The binder covers a surface of the target where a helix lies beside a stretch of β-strand, with hydrophobic side chains among polar and charged ones. The target is a surface antigen domain-containing protein from Hyphomicrobiaceae, possibly a single domain of it, and the binder is a nanobody. Every structure and binding effect described here is a computed prediction, not a measurement.

Target sequence: MAEESGAEEVAAVTTGHEPQGLNALKSSLEQSDRAVALQALQMALTELGDGVTLVWRRPASKLAGRIKPVSAFRDDQGRICRHVLYSLALGTYEKKIEGVACREENGHWAIAG

Starting nanobody: DVQLVESGGGLVQPGGSLRLSCAASGRTSSIDFMGWFRQAPGKEREFVVAISGSGITLDAVSLEGRFTISRDNAKNTVYLQINSLRPEDTAVYYCASKRYGSSGRRSISDAFDYWGQGTLVTVSS

In silico complex, binder last:
């Protein structure tokens, strides 16, 4: 049983939904590209139905991102949350990111994992 | 204090093409993204495509690459090339602009501060 007290065991228990989540966008991108990628995430989560893909492209580089919301649920706090697939491509390099974002009262989608 | 005027809508047969234009005037230096939304009869307005002054594009992939946006910064004008038109593309097409720093609270359309009056595209056999 997960009887371990404290944050360390809780953090380990959440490994399946945190270490590979949308927070990887920040570590995968330079600052200016990160801003675009996160802005596009907000747009996709707000406007797109499940299964619809938003693509953004930066013209000066071969950098592109694809964002597909795939399902919705409510978390323990009652926020509406969405599972999302985010792929980043730069030339031949591609990184696929799966994660969750939840809508806060102000309408902003906060990264949850 | 930004005005947007669309043009180029009309009647077209399936498989045809149209090019829509949207010219911005007023405080054009404040414009970050310009783009296009559409509203089909009986449906909610939906995002189509947008482009920033630096050329970053946002696309809805469900449109299968049939919609191409370009921007002429000197003319403060964006163009929407629509190819392989289908009856499902029939809609009023709205130009919209987003200023730097604005953000949507409930929808992507909330991030866009200024809107044109719309131009009707009708695709019929």
């Amino acid at each position: 049983m997960a009887e371990e007290s404290g944050a360390e065991e809780v953090a380990a228990v959440t490994t399946g939904h945190e270490p590979q989540g949308l927070n990887a966008l920040k570590s995968s991108l330079e600052q200016s590209d990160r801003a675009v990628a996160l802005q596009a995430l907000q747009m996709a989560l707000t406007e797109l139905g499940d299964g619809v893909t938003l693509v953004w492209r930066r013209p000066a580089s071969k950098l592109a991102g694809r964002i597909k919301p795939v399902s919705a649920f409510r978390d323990d706090q009652g926020r509406i949350c969405r599972h999302v697939l985010y792929s980043l491509a730069l030339g031949t390099y591609e990184k696929k990111i799966e994660g969750v974002a939840c809508r806060e009262e102000n309408g902003h989608w906060a990264i949850a994992g | 204090d930004v005005q947007l005027v669309e043009s180029g809508g009309g009647l077209v047969q399936p498989g045809g093409s149209l090019r829509l234009s949207c010219a911005a005037s007023g405080r054009t230096s404040s414009i970050d993204f310009m783009g296009w939304f559409r509203q089909a009869p009986g449906k909610e307005r939906e995002f189509v495509v947008a482009i920033s002054g630096s050329g970053i594009t946002l696309d809805a992939v469900s449109l299968e690459g049939r919609f191409t946006i370009s921007r002429d910064n000197a003319k403060n004008t964006v163009y929407l090339q629509i190819n392989s038109l289908r009856p499902e593309d029939t809609a009023v097409y709205y130009c919209a602009s987003k200023r730097y720093g604005s953000s949507g609270r409930r929808s992507i359309s909330d991030a866009f501060d200024y809107w044109g009056q719309g131009t009707l595209v009708t695709v019929s056999s």

Numbering is sequential along each chain, without an antibody scheme, and all mutations are in the binder. The starting design, which has no reliable modelled placement on the target, is the first running best.

## Mutant 1: positions 32, 33 and 59

Asp32 to Gly and Phe33 to Ile in CDR1, with Asp59 to Val in CDR2, come out level with the start in the prediction. Val59 rests against target Val55 and forms a backbone hydrogen bond with it, while neither CDR1 residue holds a contact. The start remains the running best.

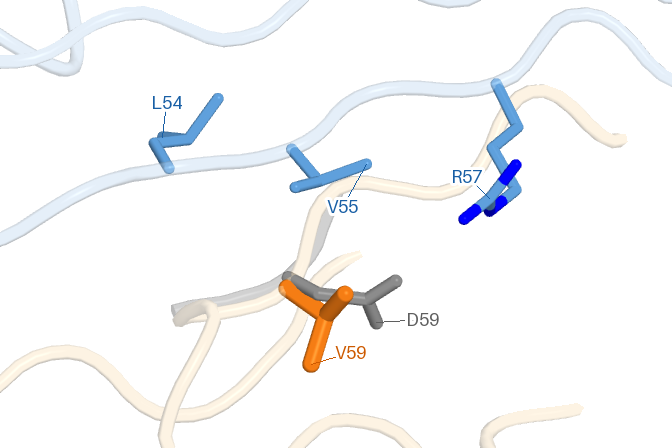
Asp59 to Val near target Leu54, Val55 and Arg57, with the old side chain gray, the new one orange and target residues blue. Throughout, dashed lines are the polar contacts of just the one model drawn; the discussion ignores those that don't recur across predictions.

## Mutant 2: position 57

Thr57 to Ser, in CDR2, comes out behind in the prediction and is dropped. Neither version has a dependable placement, so contacts cannot explain the cost of removing this methyl group.

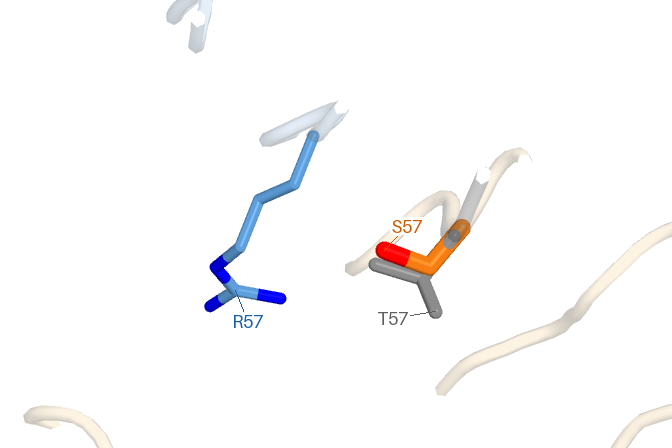
Thr57 to Ser beside target Arg57.

## Mutant 3: position 56

With Ile56 to Asp, also in CDR2, the mutant comes out ahead in the prediction. The binder now settles on the target, with Asp56 lying against target Arg58 in a salt bridge. A carboxylate offers arginine a charge partner that isoleucine cannot, which plausibly anchors the loop. This becomes the running best.

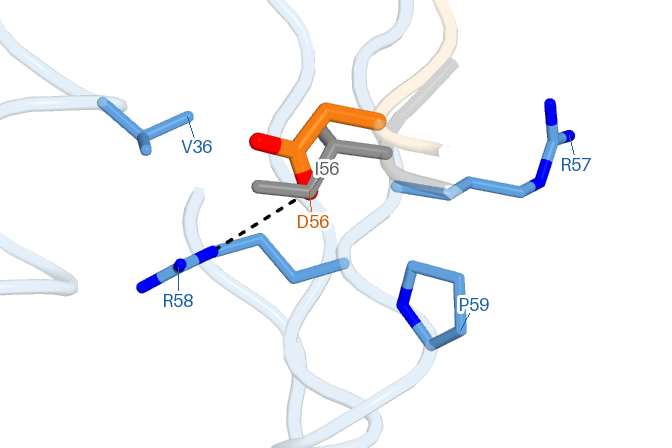
Ile56 to Asp with target Val36, Arg57, Arg58 and Pro59.

## Mutant 4: position 58

Leu58 to Phe puts the design far ahead in the prediction. The CDR2 leucine touched target Met43, Leu54 and Trp56; the ring keeps these and adds Val36 and Ala40 on the helix. It appears to fill the hydrophobic pocket between helix and strand more completely. The binder also shifts, bringing its framework Phe47 against target Glu47 and Leu48. Phe58 joins Asp56 in the running best.

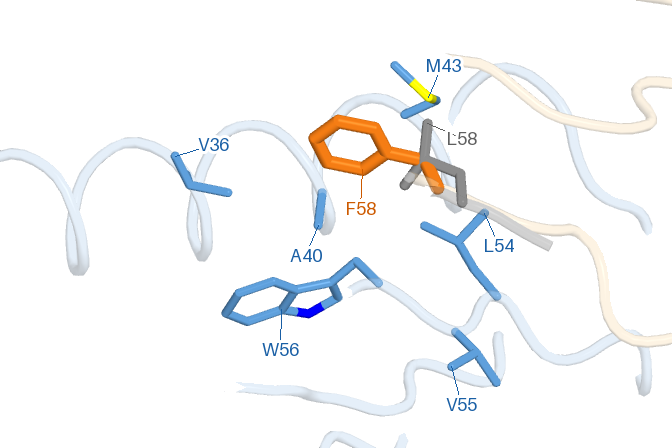
Leu58 to Phe among target Val36, Ala40, Met43, Leu54 and Trp56.

## Mutant 5: positions 56, 58 and 110

Asp56 to Leu, Phe58 to Ile and, in CDR3, Asp110 to Gln together come out far behind in the prediction. The binder no longer finds a reliable position. It gives up the salt bridge to target Arg58, the ring in the pocket and a contact with target Gln42 at once, so the blame cannot be divided. The mutant is discarded.

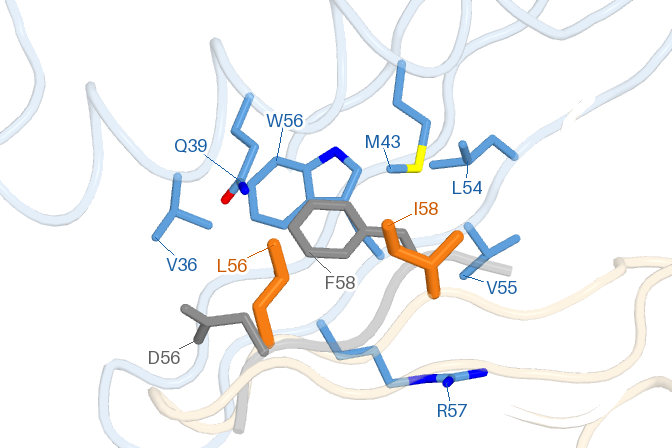
Phe58 to Ile and Asp56 to Leu near target Val36, Met43, Leu54, Trp56 and Arg57.

## Mutant 6: position 58

Phe58 to Ile alone falls far behind in the prediction. Isoleucine still reaches target Ala40, Met43 and Leu54 but misses Val36 and Trp56. The binder moves, and its Phe33, Phe37 and Phe47 each lose a contact. Hydrophobicity alone seems insufficient, since this short, branched side chain does not span the pocket. Phe58 stays.

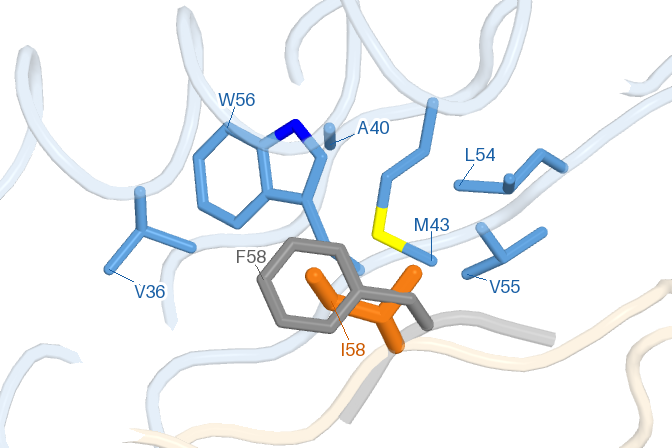
Phe58 to Ile among target Val36, Ala40, Met43, Leu54 and Trp56.

## Mutant 7: position 33

The prediction places Phe33 to Ala behind the running best. The CDR1 ring lay against target Gln39 and Met43, and alanine holds neither. In the shifted complex, binder Ile108 gains contacts with target Met43 and Glu47, but Phe58 loses target Leu54. Removing this support on the helix may unsettle the pocket, and the mutation is not kept.

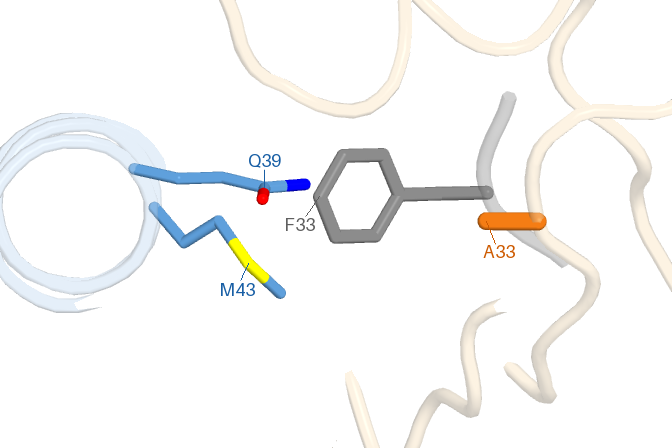
Phe33 to Ala beside target Gln39 and Met43.

## Mutant 8: positions 57, 58 and 106

Thr57 to Gly, Phe58 to Tyr and CDR3 Arg106 to Val come out far behind in the prediction. Gly57 keeps the backbone hydrogen bond to target Arg57, Tyr58 meets the same pocket residues as phenylalanine, and Val106 only grazes the target. The binder nevertheless shifts, costing its Phe33, Phe37 and Phe47 contacts. A looser backbone or a hydroxyl in the pocket could be responsible, but neither is isolated. None is retained.

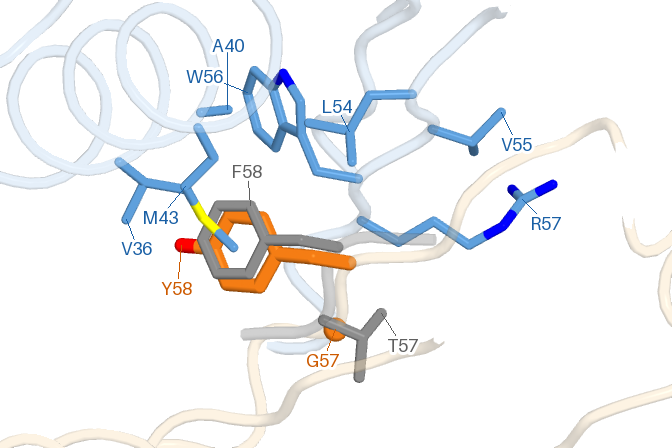
Phe58 to Tyr and Thr57 to Gly with target Val36, Ala40, Met43, Leu54, Trp56 and Arg57.

## Mutant 9: position 58

Phe58 to Lys lands far behind in the prediction and is rejected. The ring's pocket contacts give way to an uncertain placement of the whole binder. Burying a charge among nonpolar side chains is costly, which probably explains the result.

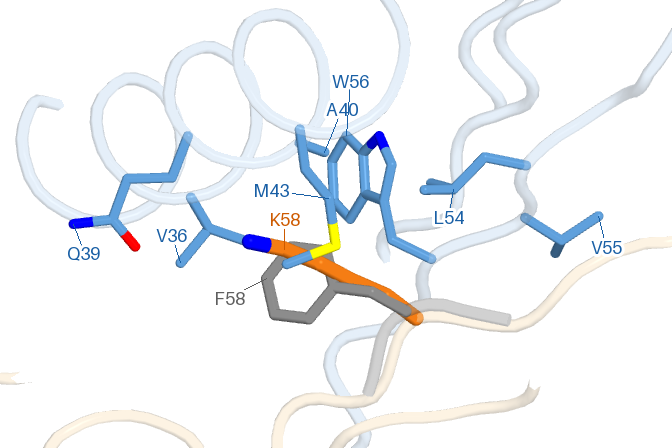
Phe58 to Lys near target Val36, Ala40, Met43, Leu54 and Trp56.

## Mutant 10: positions 33, 59 and 101

Phe33 to Thr, Asp59 to Val and CDR3 Gly101 to Tyr come out ahead in the prediction. Thr33 trades the ring's contacts for a hydrogen bond to target Gln39. Val59 keeps the backbone bond to target Val55, and valine generally suits such strand pairing. Position 101 has no lasting contact before or after.

Elsewhere, binder Glu64 gains a salt bridge with target Arg57, while Asp110 and Phe112 meet target His108 and Met43, respectively. No single mutation can take the credit, and all three enter the running best.

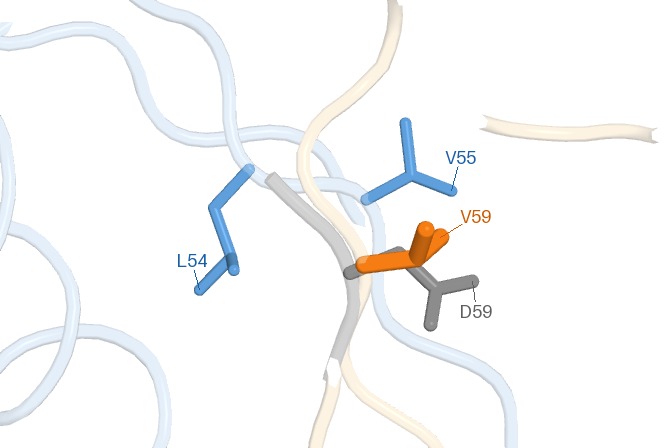
Asp59 to Val beside target Leu54 and Val55.

## Mutant 11: positions 54, 56 and 57

Three CDR2 mutations, Ser54 to Leu, Asp56 to Glu and Thr57 to Ser, leave the design behind in the prediction. Glu56 preserves the salt bridge, Ser57 preserves the backbone bond, and Leu54 only brushes target Pro59. Binder Ile108 and Asp110 lose some contact, but the mutated positions offer little explanation. Ser57 also trailed on its own earlier, so it may contribute. The running best stands.

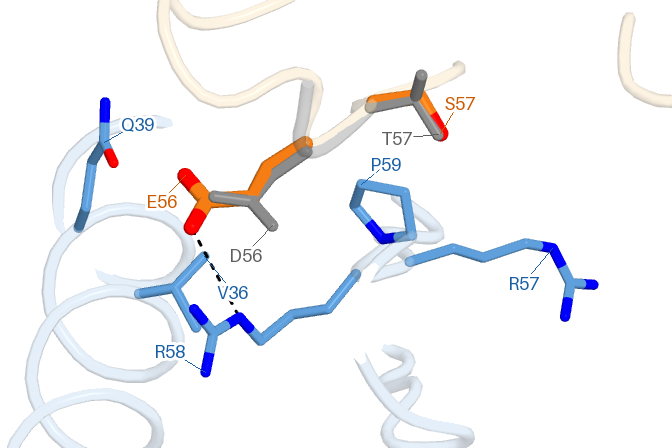
Asp56 to Glu and Thr57 to Ser near target Val36, Arg57, Arg58 and Pro59.

## Mutant 12: position 32

Asp32 to Gln comes out about even in the prediction. The aspartate only skimmed target Gln39, and glutamine makes no persistent contact, suggesting that this position contributes little. Asp32 is retained.

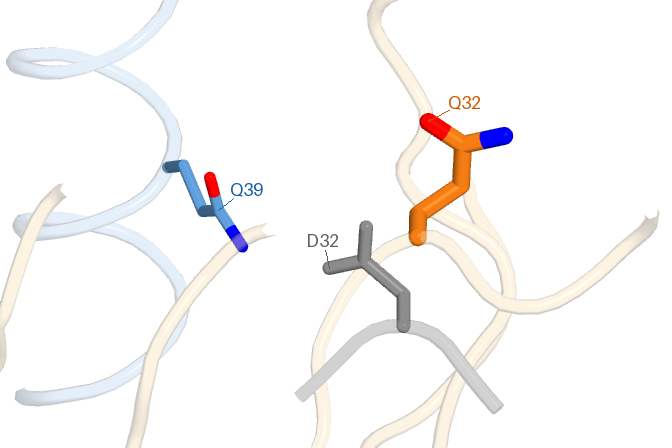
Asp32 to Gln near target Gln39.

## Mutant 13: position 58

Returning Phe58 to Leu sets the design behind in the prediction. Leucine keeps target Ala40, Met43, Leu54 and Trp56 but falls short of Val36. Binder Thr33 also loses its hydrogen bond, and Ala50 its contact with target Met43. The ring seems to help seat its neighbours as well as fill the pocket, and it stays.

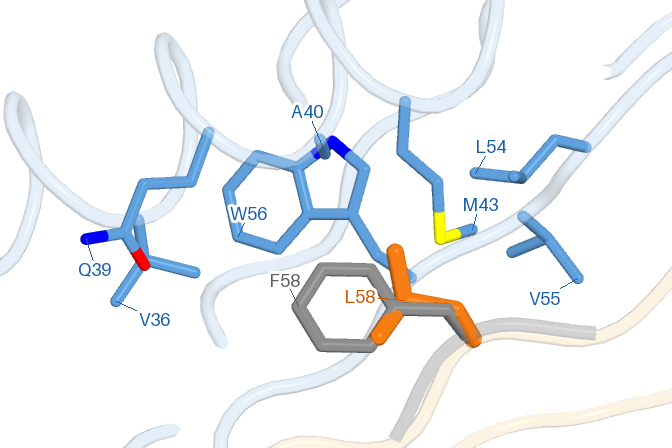
Phe58 to Leu among target Val36, Ala40, Met43, Leu54 and Trp56.

## Mutant 14: position 55

For Gly55 to Lys, the prediction is essentially unchanged. Both residues only graze target Pro59, so this CDR2 position appears to have room for a long side chain without profiting from it. Gly55 remains.

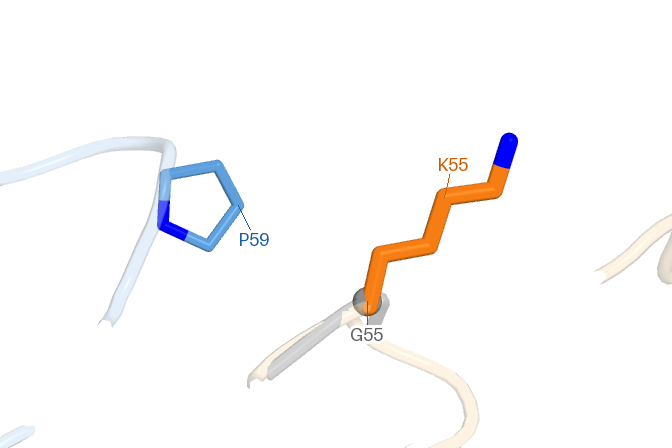
Gly55 to Lys beside target Pro59.

## Mutant 15: position 112

Phe112 to Gln, in CDR3, comes out level in the prediction and is not adopted. The contact with target Met43 disappears, as do those of binder Asp110 with target His108, while binder Lys98 gains a salt bridge to target Glu47. Either these changes offset each other or the lost contacts matter little.

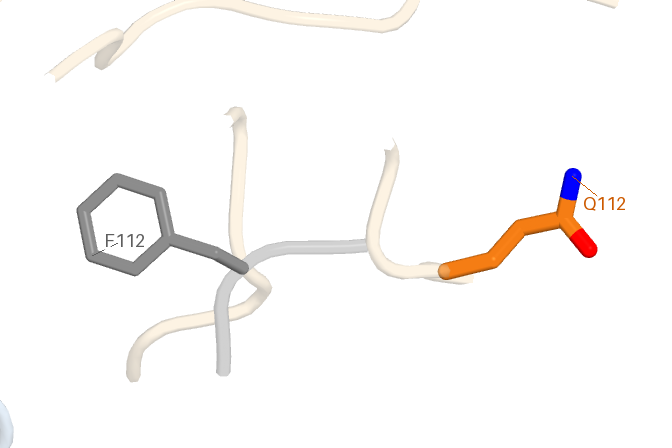
Phe112 to Gln, with the old binder laid onto the new pose and no target residue close enough to draw.

## Mutant 16: positions 56, 58 and 59

Reverting Asp56 to Ile, Phe58 to Leu and Val59 to Asp comes out far behind in the prediction. Ile56 still touches target Val36 and Arg58 but cannot form the salt bridge. Leu58 misses target Val36, while Asp59 keeps the backbone bond. The drop exceeds that for Leu58 alone, consistent with a further cost from the lost charge pair, though position 59 may share in it. The running best is unchanged.

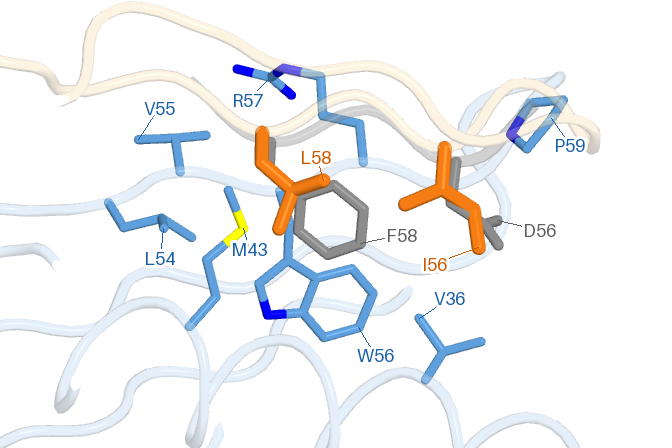
Phe58 to Leu and Asp56 to Ile with target Val36, Met43, Leu54, Trp56 and Arg57.

## Mutant 17: position 106

Arg106 to Tyr comes out neither ahead nor behind in the prediction. Arginine lay against target His108 and tyrosine finds no regular partner, so that contact looks dispensable. Arg106 stays.

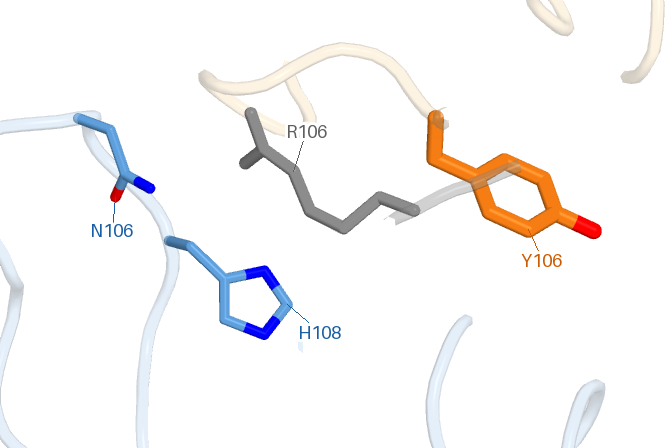
Arg106 to Tyr near target Asn106 and His108.

## Mutant 18: positions 33, 106 and 110

Together, Thr33 to Trp, Arg106 to Tyr and Asp110 to Glu come out behind in the prediction. Trp33 and Glu110 keep the hydrogen bonds to target Gln39 and His108, and Tyr106 reaches target Leu38. However, binder Phe58 loses target Val36, and binder Phe47 and Ala50 lose target Leu54 and Met43. Since Tyr106 alone was neutral, the bulkier residues at 33 or 110 may be displacing the hydrophobic centre. The mutant is set aside.

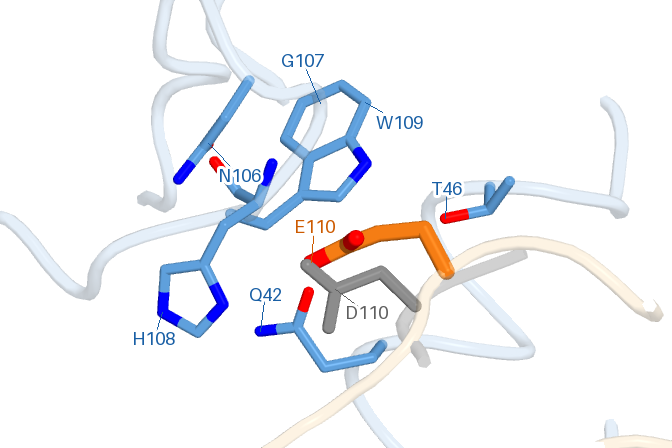
Asp110 to Glu near target Gln42, Thr46, His108 and Trp109.

## Mutant 19: positions 55, 57 and 58

Gly55 to Asp, Thr57 to Asn and Phe58 to Tyr come out behind in the prediction and are not kept. Asp55 sits at the fringe of the interface and Asn57 maintains the backbone bond. Tyr58 misses target Val36, and binder Ala50 loses target Met43. Both Tyr58 mutants trail, but both also replace Thr57, so the hydroxyl's own effect remains unresolved.

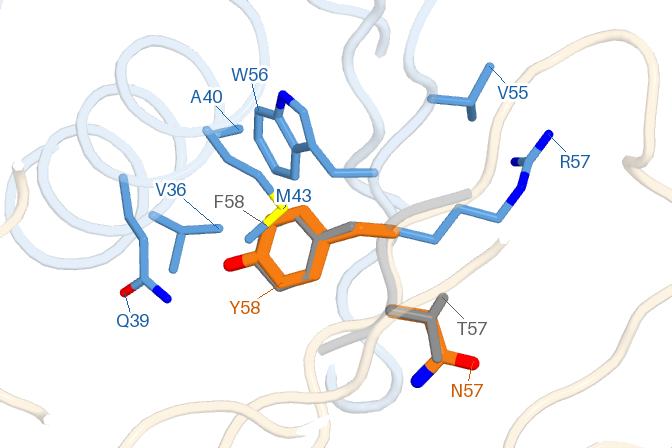
Phe58 to Tyr and Thr57 to Asn with target Val36, Ala40, Met43, Trp56 and Arg57.

## The overall best and the target's preferences

Mutant 10 is the overall best, far ahead of the start in the prediction and with a confidently modelled interface. It carries Phe33 to Thr, Ile56 to Asp, Leu58 to Phe, Asp59 to Val and Gly101 to Tyr.

Final nanobody: DVQLVESGGGLVQPGGSLRLSCAASGRTSSIDTMGWFRQAPGKEREFVVAISGSGDTFVAVSLEGRFTISRDNAKNTVYLQINSLRPEDTAVYYCASKRYYSSGRRSISDAFDYWGQGTLVTVSS

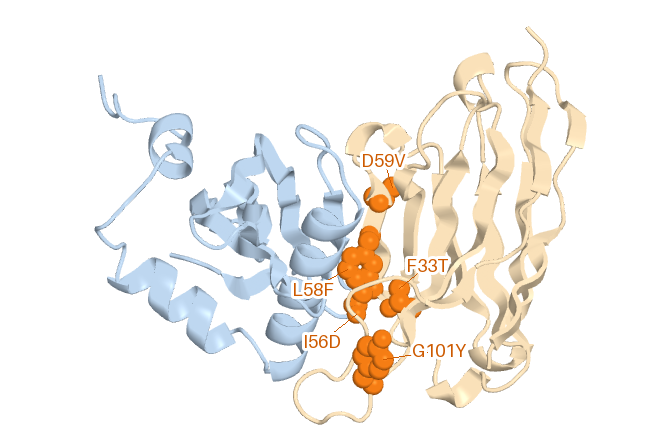
The whole final complex, with the target pale blue, the binder pale orange and side chains that differ from the start as orange spheres.

The predictions favor an interface built on CDR2. Binder position 58 matters most, with phenylalanine spanning target Val36, Ala40, Met43, Leu54 and Trp56. Position 56 does best with aspartate facing target Arg58. Binder Thr57, Val59 and framework Val61 pair their backbones with target Arg57, Val55 and Thr53, respectively, and binder Glu64 adds a salt bridge to target Arg57.

On the helix, the predictions favor a residue at binder position 33 that engages target Gln39, with threonine in the best combination. Binder positions 32, 55, 106 and 112 each tolerate the single substitution tried. The changes to avoid, as modelled, are aliphatic or charged residues at 58, hydrophobic residues at 56, alanine at 33 and serine at 57. Tyrosine at 58 and tryptophan at 33 also merit caution, though both were tried only alongside other mutations.